A nanobody for pyridoxamine 5'-phosphate oxidase

The starting design is a nanobody that sets all three of its binding loops, or CDRs, against pyridoxamine 5'-phosphate oxidase from Prauserella, possibly just one domain of that enzyme. Nothing here is measured: every structure and outcome comes from a prediction model.

Target sequence: MSDADIRRIDELSTSAALRLLGTVSFGRVAFTLHALPAIRPATHVLDEGDVIIRSHSGSELNSAVGQIVAYEAGVISPEDHLGWSVSVTGKAELVSGSAAERCELLLRPWSGLRPGALIRIPPEFVSGYALRNGTP

Starting nanobody: QVQLVESGGGLVQVGGSLRLSCVVSGSNFENSFVGWYRQAPGKRREMVADILLDDSIDYAGSVKGRFTISRDNAKKTSYLQMNNVKPEDTGVYYCRLLGAEFYWGQGTQVTVSS

Backbone model:
Amino acid sequence: MSDADIRRIDELSTSAALRLLGTVSFGRVAFTLHALPAIRPATHVLDEGDVIIRSHSGSELNSAVGQIVAYEAGVISPEDHLGWSVSVTGKAELVSGSAAERCELLLRPWSGLRPGALIRIPPEFVSGYALRNGTP
Amino acid sequence: QVQLVESGGGLVQVGGSLRLSCVVSGSNFENSFVGWYRQAPGKRREMVADILLDDSIDYAGSVKGRFTISRDNAKKTSYLQMNNVKPEDTGVYYCRLLGAEFYWGQGTQVTVSS
Repeated sequence: MSDADIRRIDELSTSAALRLLGTVSFGRVAFTLHALPAIRPATHVLDEGDVIIRSHSGSELNSAVGQIVAYEAGVISPEDHLGWSVSVTGKAELVSGSAAERCELLLRPWSGLRPGALIRIPPEFVSGYALRNGTP
Repeated sequence: QVQLVESGGGLVQVGGSLRLSCVVSGSNFENSFVGWYRQAPGKRREMVADILLDDSIDYAGSVKGRFTISRDNAKKTSYLQMNNVKPEDTGVYYCRLLGAEFYWGQGTQVTVSS
């Protein structure tokens, strides 16, 4: 059996996972909306160790404030499906004060859309996985 | 944009050594998985060595103990030191960057002569 025919999933350390998350700016947030699970696209930055997100699909994400939510971003190669996925779980909070000022400049609204709230997700639980070619 | 430029390939005698380099420009190199792959004629491209973000290293069984992968984040360069080469090491060697971006180099030929 050649190494090229084996796929495996390796767990990433918390620090490696957060470093990867910081290399991209787009993901999806999972939360409860009208008593059902919902997933919505969002953009993010890392600020002072927290994940700061903004939704570009209207005000639905405002209802996530106060919930435990999950934010996931990842990159999967379409050619060989290798890549990584990182999720951060924490209690969603509104961003205010100096953090809001910093993050507003970094998370500019898409043209033509009303900006959603800036939401902080402290990384209370972080999981990350690398999809790689196999081991012996 | 992002470029991966391999160098150091060529003809090497059995038992000899060769060092491949891959210089990366225009990317967040330090926050990417870096690897070397190879493809012999008529065979699939196979992993040779990878460096993970926690600096752990993985080698294909066929090269373990003979090849060494390393990286220099300041120079945005990945290296593959090939020692005690064998005829089955002949092939095109590609560097790969996997992080926010997916890139293959164009490859550098290594030919092991007896």

Residues are numbered sequentially along each chain, not by an antibody scheme. CDR1 meets a target helix at Arg19, Leu20 and Thr23. CDR2 reaches the same helix and the target's strand residue Arg132, while CDR3 lies along the target from Val75 to Trp84. Each variant makes one swap in the nanobody and is compared with the template, the best design so far.

What happens with leucine in place of Phe33, a CDR1 residue that rests on the target's Leu12, Leu20 and Ala130? Predicted binding is weaker, and the model finds no reliable pose. Leucine is also hydrophobic, but probably covers this patch less well than a broad ring.

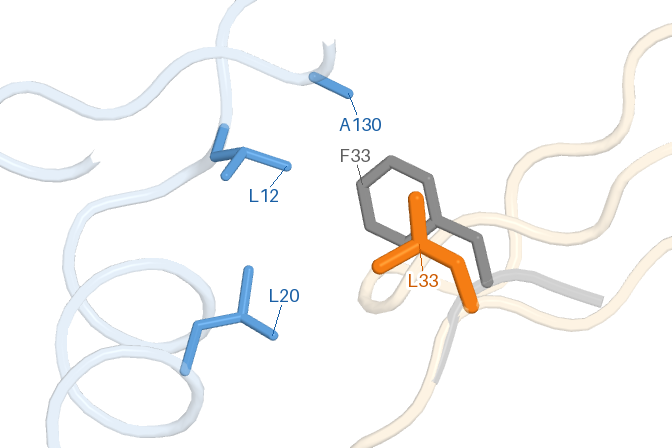
Leucine in place of Phe33 by the target's Leu12, Leu20 and Ala130, with the old side chain gray, the new one orange and target residues blue. Each close-up shows one of several predicted models, with close polar atoms joined by dashes; only those that persist from model to model count as bonds in the text.

How does glutamine fare in place of Ala100, whose methyl group in CDR3 touches the target's Thr23? The variant scores below the template and cannot be placed with confidence. A long polar side chain may not fit here.

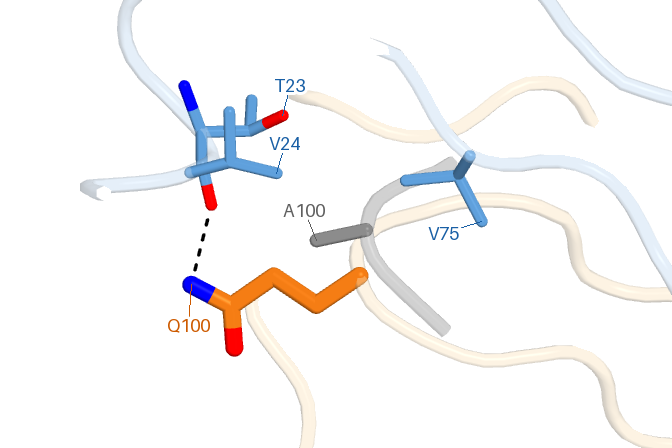
Glutamine in place of Ala100, near the target's Thr23, Val24 and Val75.

Arg96 in CDR3 forms a salt bridge with the target's Asp80, so what does isoleucine do in its place? It is predicted to diminish binding, and the pose becomes uncertain. Isoleucine has no charge to offer the aspartate, which is the likely cost.

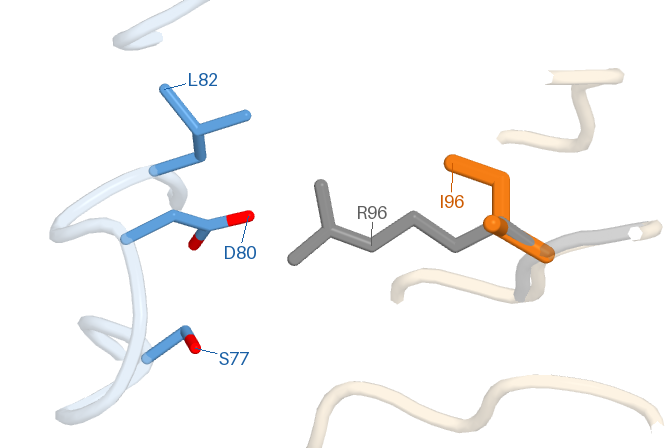
Isoleucine in place of Arg96, laid onto the earlier design's pose, with the target's Ser77, Asp80 and Leu82.

What about proline in place of Leu98, which lies against the target's Gly83 from CDR3? This variant underperforms in silico, with no dependable pose. Proline shortens the side chain and restricts the backbone, and either could unsettle the loop.

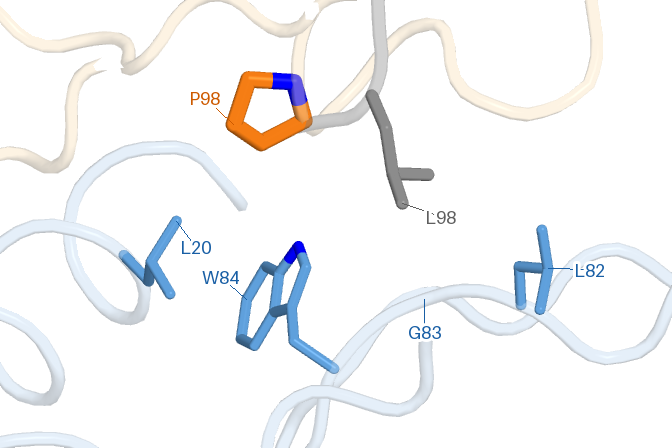
Proline in place of Leu98, beside the target's Leu20, Leu82, Gly83 and Trp84.

How does the target's patch of Leu12, Leu20 and Ala130 take tyrosine in place of Phe33? By the model, the variant is less likely to bind, and its placement is unclear. Tyrosine keeps the ring but adds a hydroxyl, which may lack room or a polar partner.

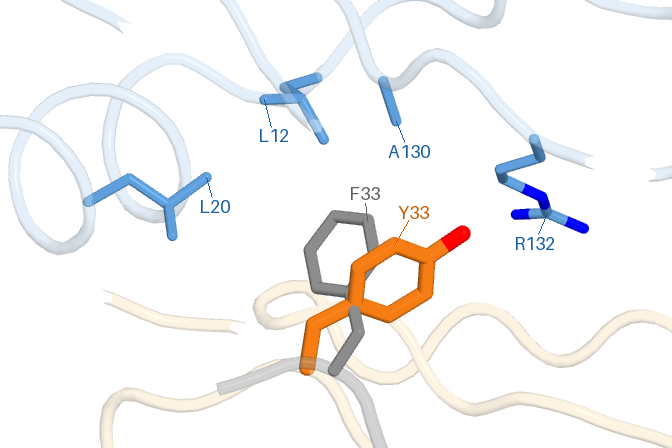
Tyrosine in place of Phe33, with the target's Leu12, Leu20, Ala130 and Arg132.

What follows from leucine in place of Gly99, whose backbone hydrogen-bonds from CDR3 to the target's Trp84? The swap scores below the template and yields no trustworthy pose. Glycine allows close approaches and unusual backbone angles, and this bond may need one or both.

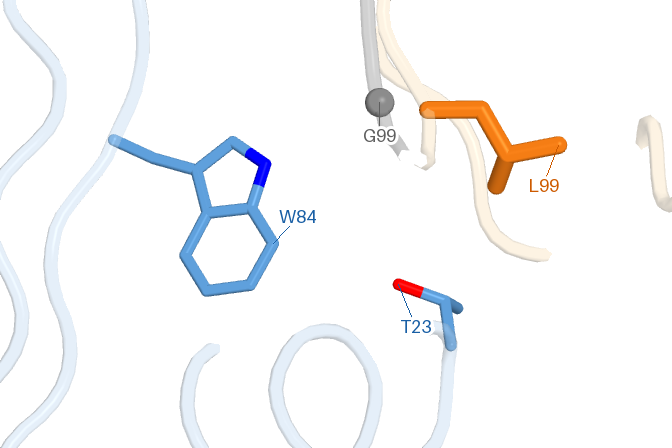
Leucine in place of Gly99, near the target's Thr23 and Trp84.

Leu52 in CDR2 leans on the target's Arg132, so what does phenylalanine do in its place? The variant scores about level with the template, which stays. A ring can stack on arginine, but the pose is too uncertain to say whether this one does.

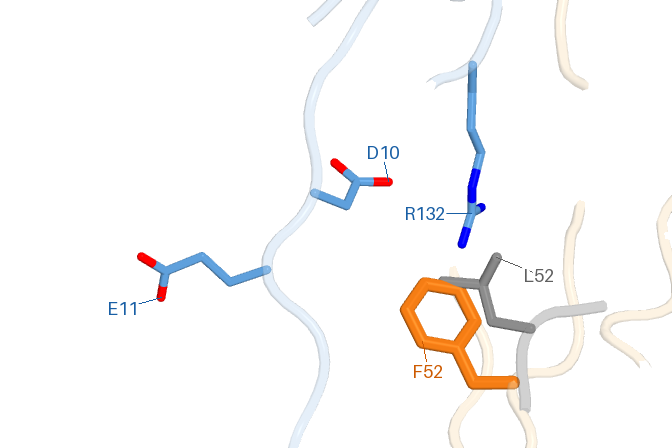
Phenylalanine in place of Leu52, with the target's Asp10, Glu11 and Arg132.

What comes of aspartate in place of Asn28, a CDR1 residue that only grazes the target's Thr23? Predicted binding is essentially unchanged. Aspartate grazes the same threonine, and the position is probably too peripheral for its charge to matter.

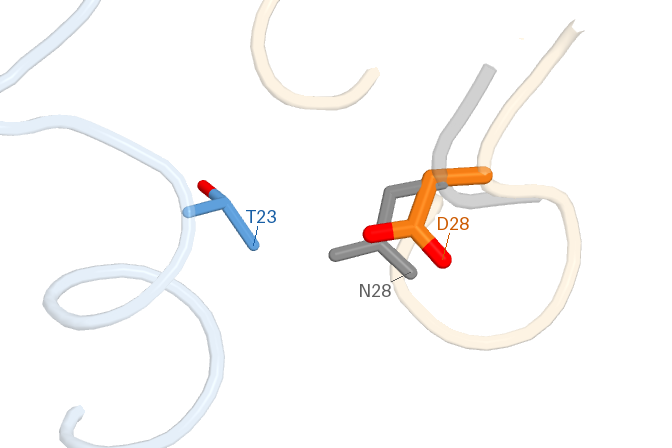
Aspartate in place of Asn28, beside the target's Thr23.

And aspartate in place of Asn31, which hydrogen-bonds from CDR1 to the target's Arg19 and touches its Thr23? Again the model sees little difference, and the template stays. The threonine contact remains, but the hydrogen bond goes and no salt bridge replaces it. Opposite charges do not necessarily pair just because they are near.

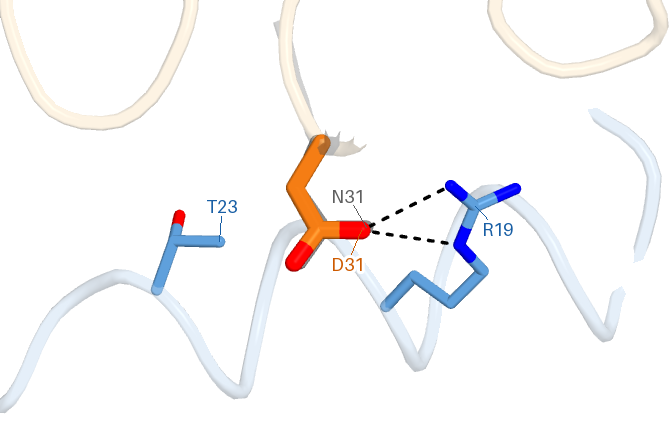
Aspartate in place of Asn31, with the target's Arg19 and Thr23.

What is the effect of asparagine in place of Phe102, the CDR3 ring covering the target's Val75, Ile76 and Ser77? The variant roughly ties with the template in silico and is not kept. Its pose is unreliable, so the tie is weak evidence that the ring can be spared.

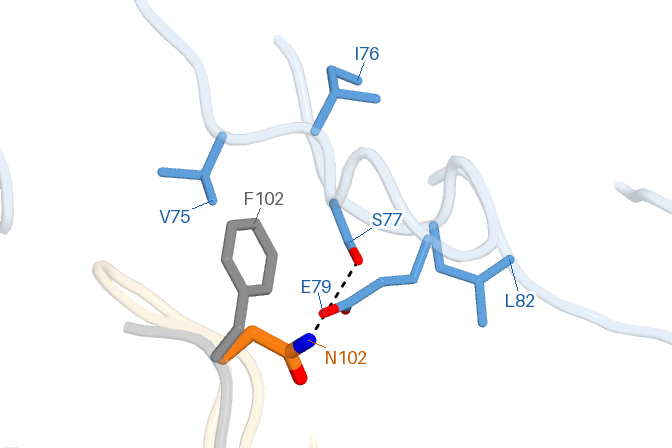
Asparagine in place of Phe102, with the target's Val75, Ile76, Ser77, Glu79 and Leu82.

How does arginine do in place of Phe33, over the target's Leu12, Leu20 and Ala130? Predicted binding weakens, and no clear pose emerges. Burying a charge on this nonpolar surface is probably costly. Together with leucine and tyrosine, this suggests that both the shape and the hydrophobicity of phenylalanine matter.

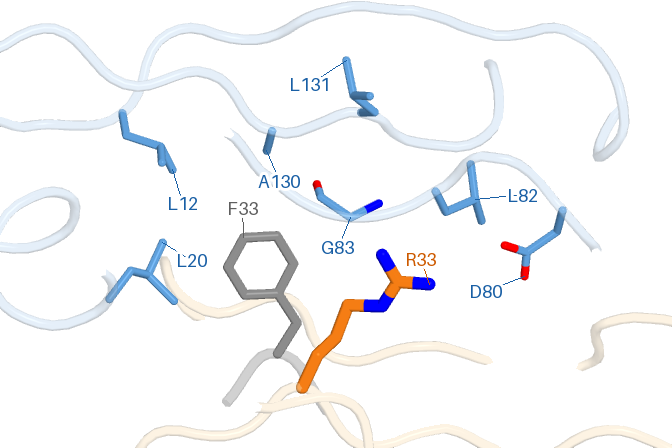
Arginine in place of Phe33, among the target's Leu12, Leu20, Asp80, Leu82, Gly83, Ala130 and Leu131.

What does valine bring in place of Ala100, against the target's Thr23? It underperforms in silico and leaves the pose in doubt. Since polar glutamine and nonpolar valine both fall short, added bulk is the likelier problem.

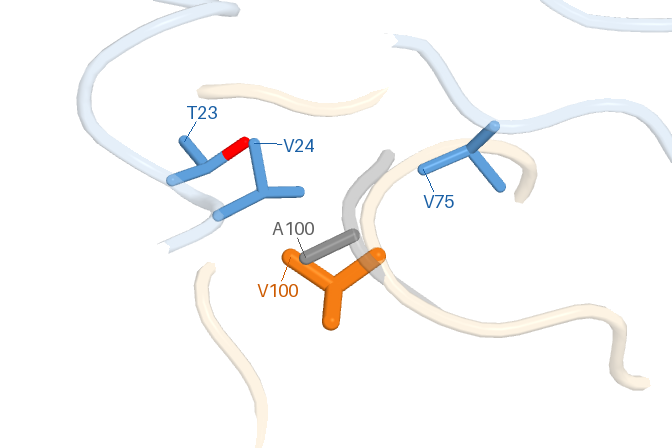
Valine in place of Ala100, near the target's Thr23, Val24 and Val75.

What about lysine in place of Gly99, at the backbone hydrogen bond to the target's Trp84? The model rates the variant less likely to bind and cannot settle its position. Lysine and leucine differ chemically, so the shared difficulty may be having a side chain at all.

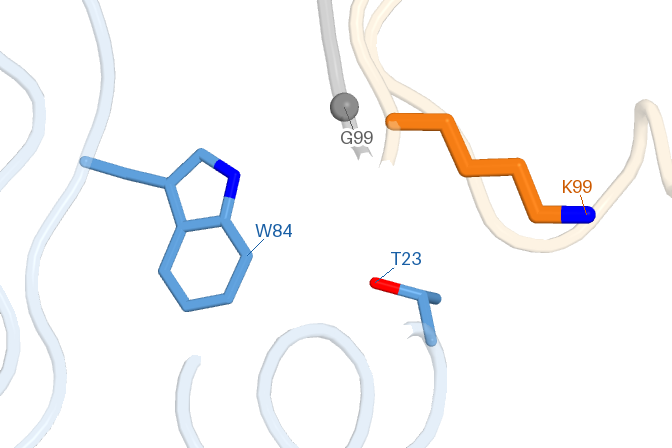
Lysine in place of Gly99, near the target's Thr23 and Trp84.

Ile57 in CDR2 has no steady contact with the target, so what does proline do in its place? Predicted binding is far stronger, and this variant becomes the template. Proline itself only brushes the target's Arg132. Elsewhere, framework Met47 now rests on the target's Asn133, while Leu98 leaves the target's Gly83. These contacts hardly explain so large a gain, but proline may hold CDR2 in a shape that suits the target.

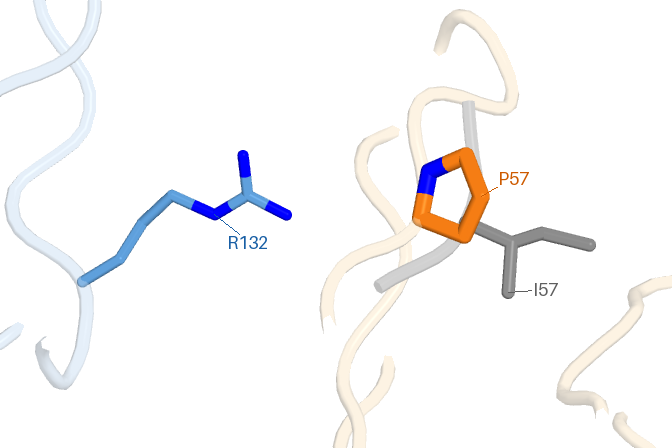
Proline in place of Ile57, beside the target's Arg132.

With Pro57 carried forward, how does proline fare in place of Leu53, which lies in CDR2 against the target's helix residues Ala16, Arg19 and Leu20? It scores far below the template. Pro53 touches the target's Leu20 and makes a backbone hydrogen bond to its Arg19. The target's Leu12 trades Phe33 for Leu52, the nanobody's Tyr37 loses a hydrogen bond to target Asn133, and the nanobody's Asp58 nears the like-charged target Asp10. Such scattered changes suggest that proline distorts the loop here.

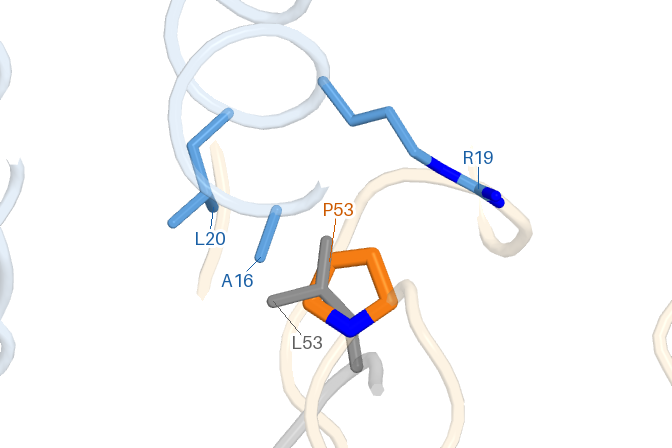
Proline in place of Leu53, with the target's Ala16, Arg19 and Leu20.

What happens with serine in place of Asp58, a CDR2 residue whose salt bridge in the current template is to the target's Arg8? The swap is predicted to boost binding and joins Pro57 in the template. Serine hydrogen-bonds to that arginine and to the target's backbone at Asn133 and Thr135. The nanobody also gains a hydrogen bond from Ser56 to Arg132, a backbone pairing from Tyr59 to Thr135, and packing from Ala60 to Ala4. It gives up its Tyr37 bond to Asn133 and its Phe102 contact with Ile76. A small, neutral hydroxyl probably lets CDR2 nestle against the target's tail, outweighing the lost salt bridge.

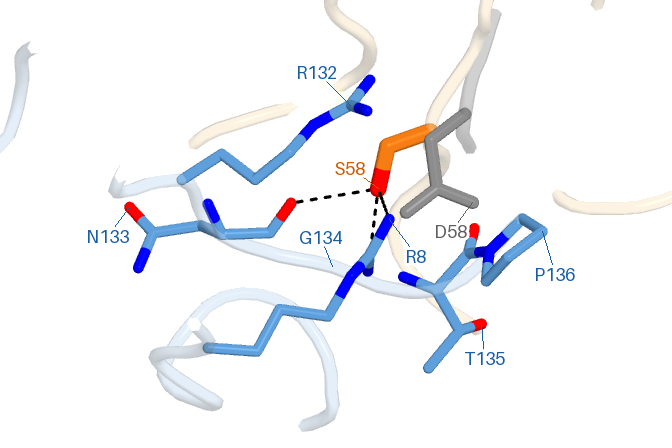
Serine in place of Asp58, with the target's Arg8 and its stretch from Arg132 to Pro136.

What does serine do in place of Leu53, against the target's Ala16, Arg19 and Leu20? This variant outperforms the template in silico and replaces it. Serine makes only faint contact with the target's Ala16. The nanobody's Asn31 shifts its packing from Thr23 to Arg19, its Asp50 now packs against Arg132, and its Glu30 loses a backbone bond to Arg19. The contacts offer no clear explanation, but they suggest that proline's trouble here is its backbone constraint more than the loss of leucine.

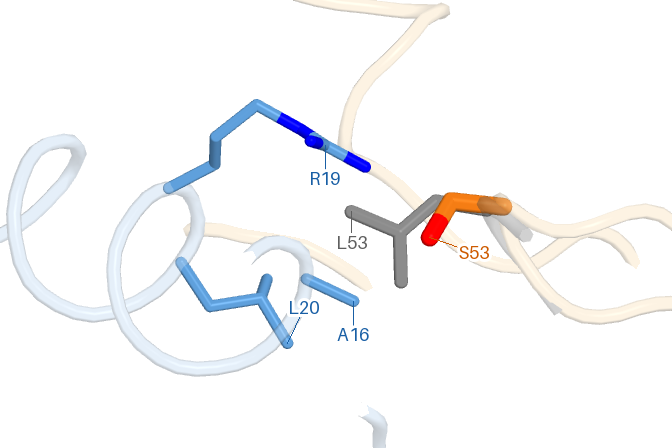
Serine in place of Leu53, with the target's Ala16, Arg19 and Leu20.

What comes of glutamate in place of Asp50, the CDR2 residue that both packs and forms a salt bridge with the target's Arg132? Predicted binding is weaker, so aspartate stays. Glutamate keeps the salt bridge and adds a hydrogen bond involving the backbone, while the nanobody's Tyr59 gains contact with the target's Pro136. The packing on the arginine is lost, however, so the extra methylene may spoil a close fit.

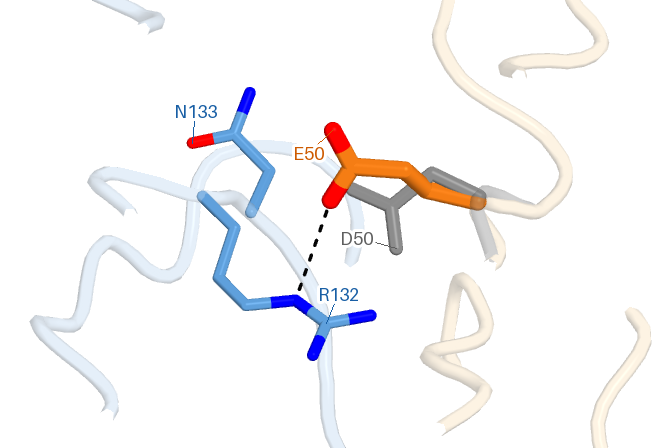
Glutamate in place of Asp50, with the target's Arg132 and Asn133.

The best design overall carries Ser53, Pro57 and Ser58, all in CDR2. It scores far above the starting design, and its predicted interface is confident.

Final nanobody: QVQLVESGGGLVQVGGSLRLSCVVSGSNFENSFVGWYRQAPGKRREMVADILSDDSPSYAGSVKGRFTISRDNAKKTSYLQMNNVKPEDTGVYYCRLLGAEFYWGQGTQVTVSS

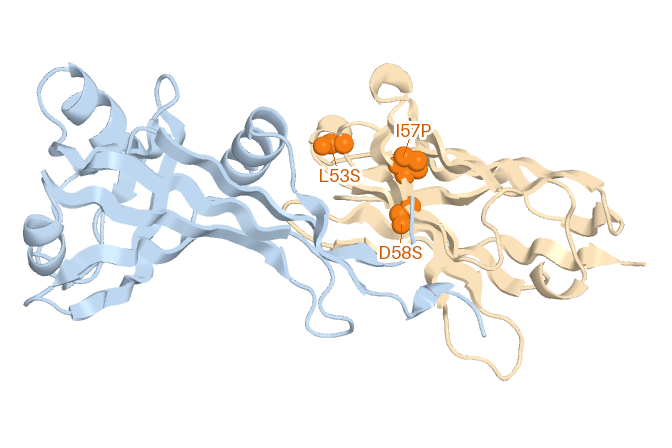
The whole final complex, with the target pale blue, the nanobody pale orange and the side chains that differ from the start as orange spheres.

What does this target want from a binder? The predictions favor phenylalanine at nanobody position 33, covering the target's Leu12, Leu20, Trp84 and Ala130, over leucine, tyrosine or arginine. In CDR3 they favor Arg96 facing the target's Asp80, leucine over proline at 98, glycine at 99 for the backbone bond to the target's Trp84, and nothing bulkier than alanine at 100.

In CDR2 they favor a short acidic side chain at 50 against the target's Arg132, proline at 57, and serine at 58 to hydrogen-bond with the target's Arg8 and tail. Position 53 does best with serine, and proline is to be avoided there. Aspartate at 28 or 31 makes little predicted difference, while the evidence at 52 and 102 remains uncertain.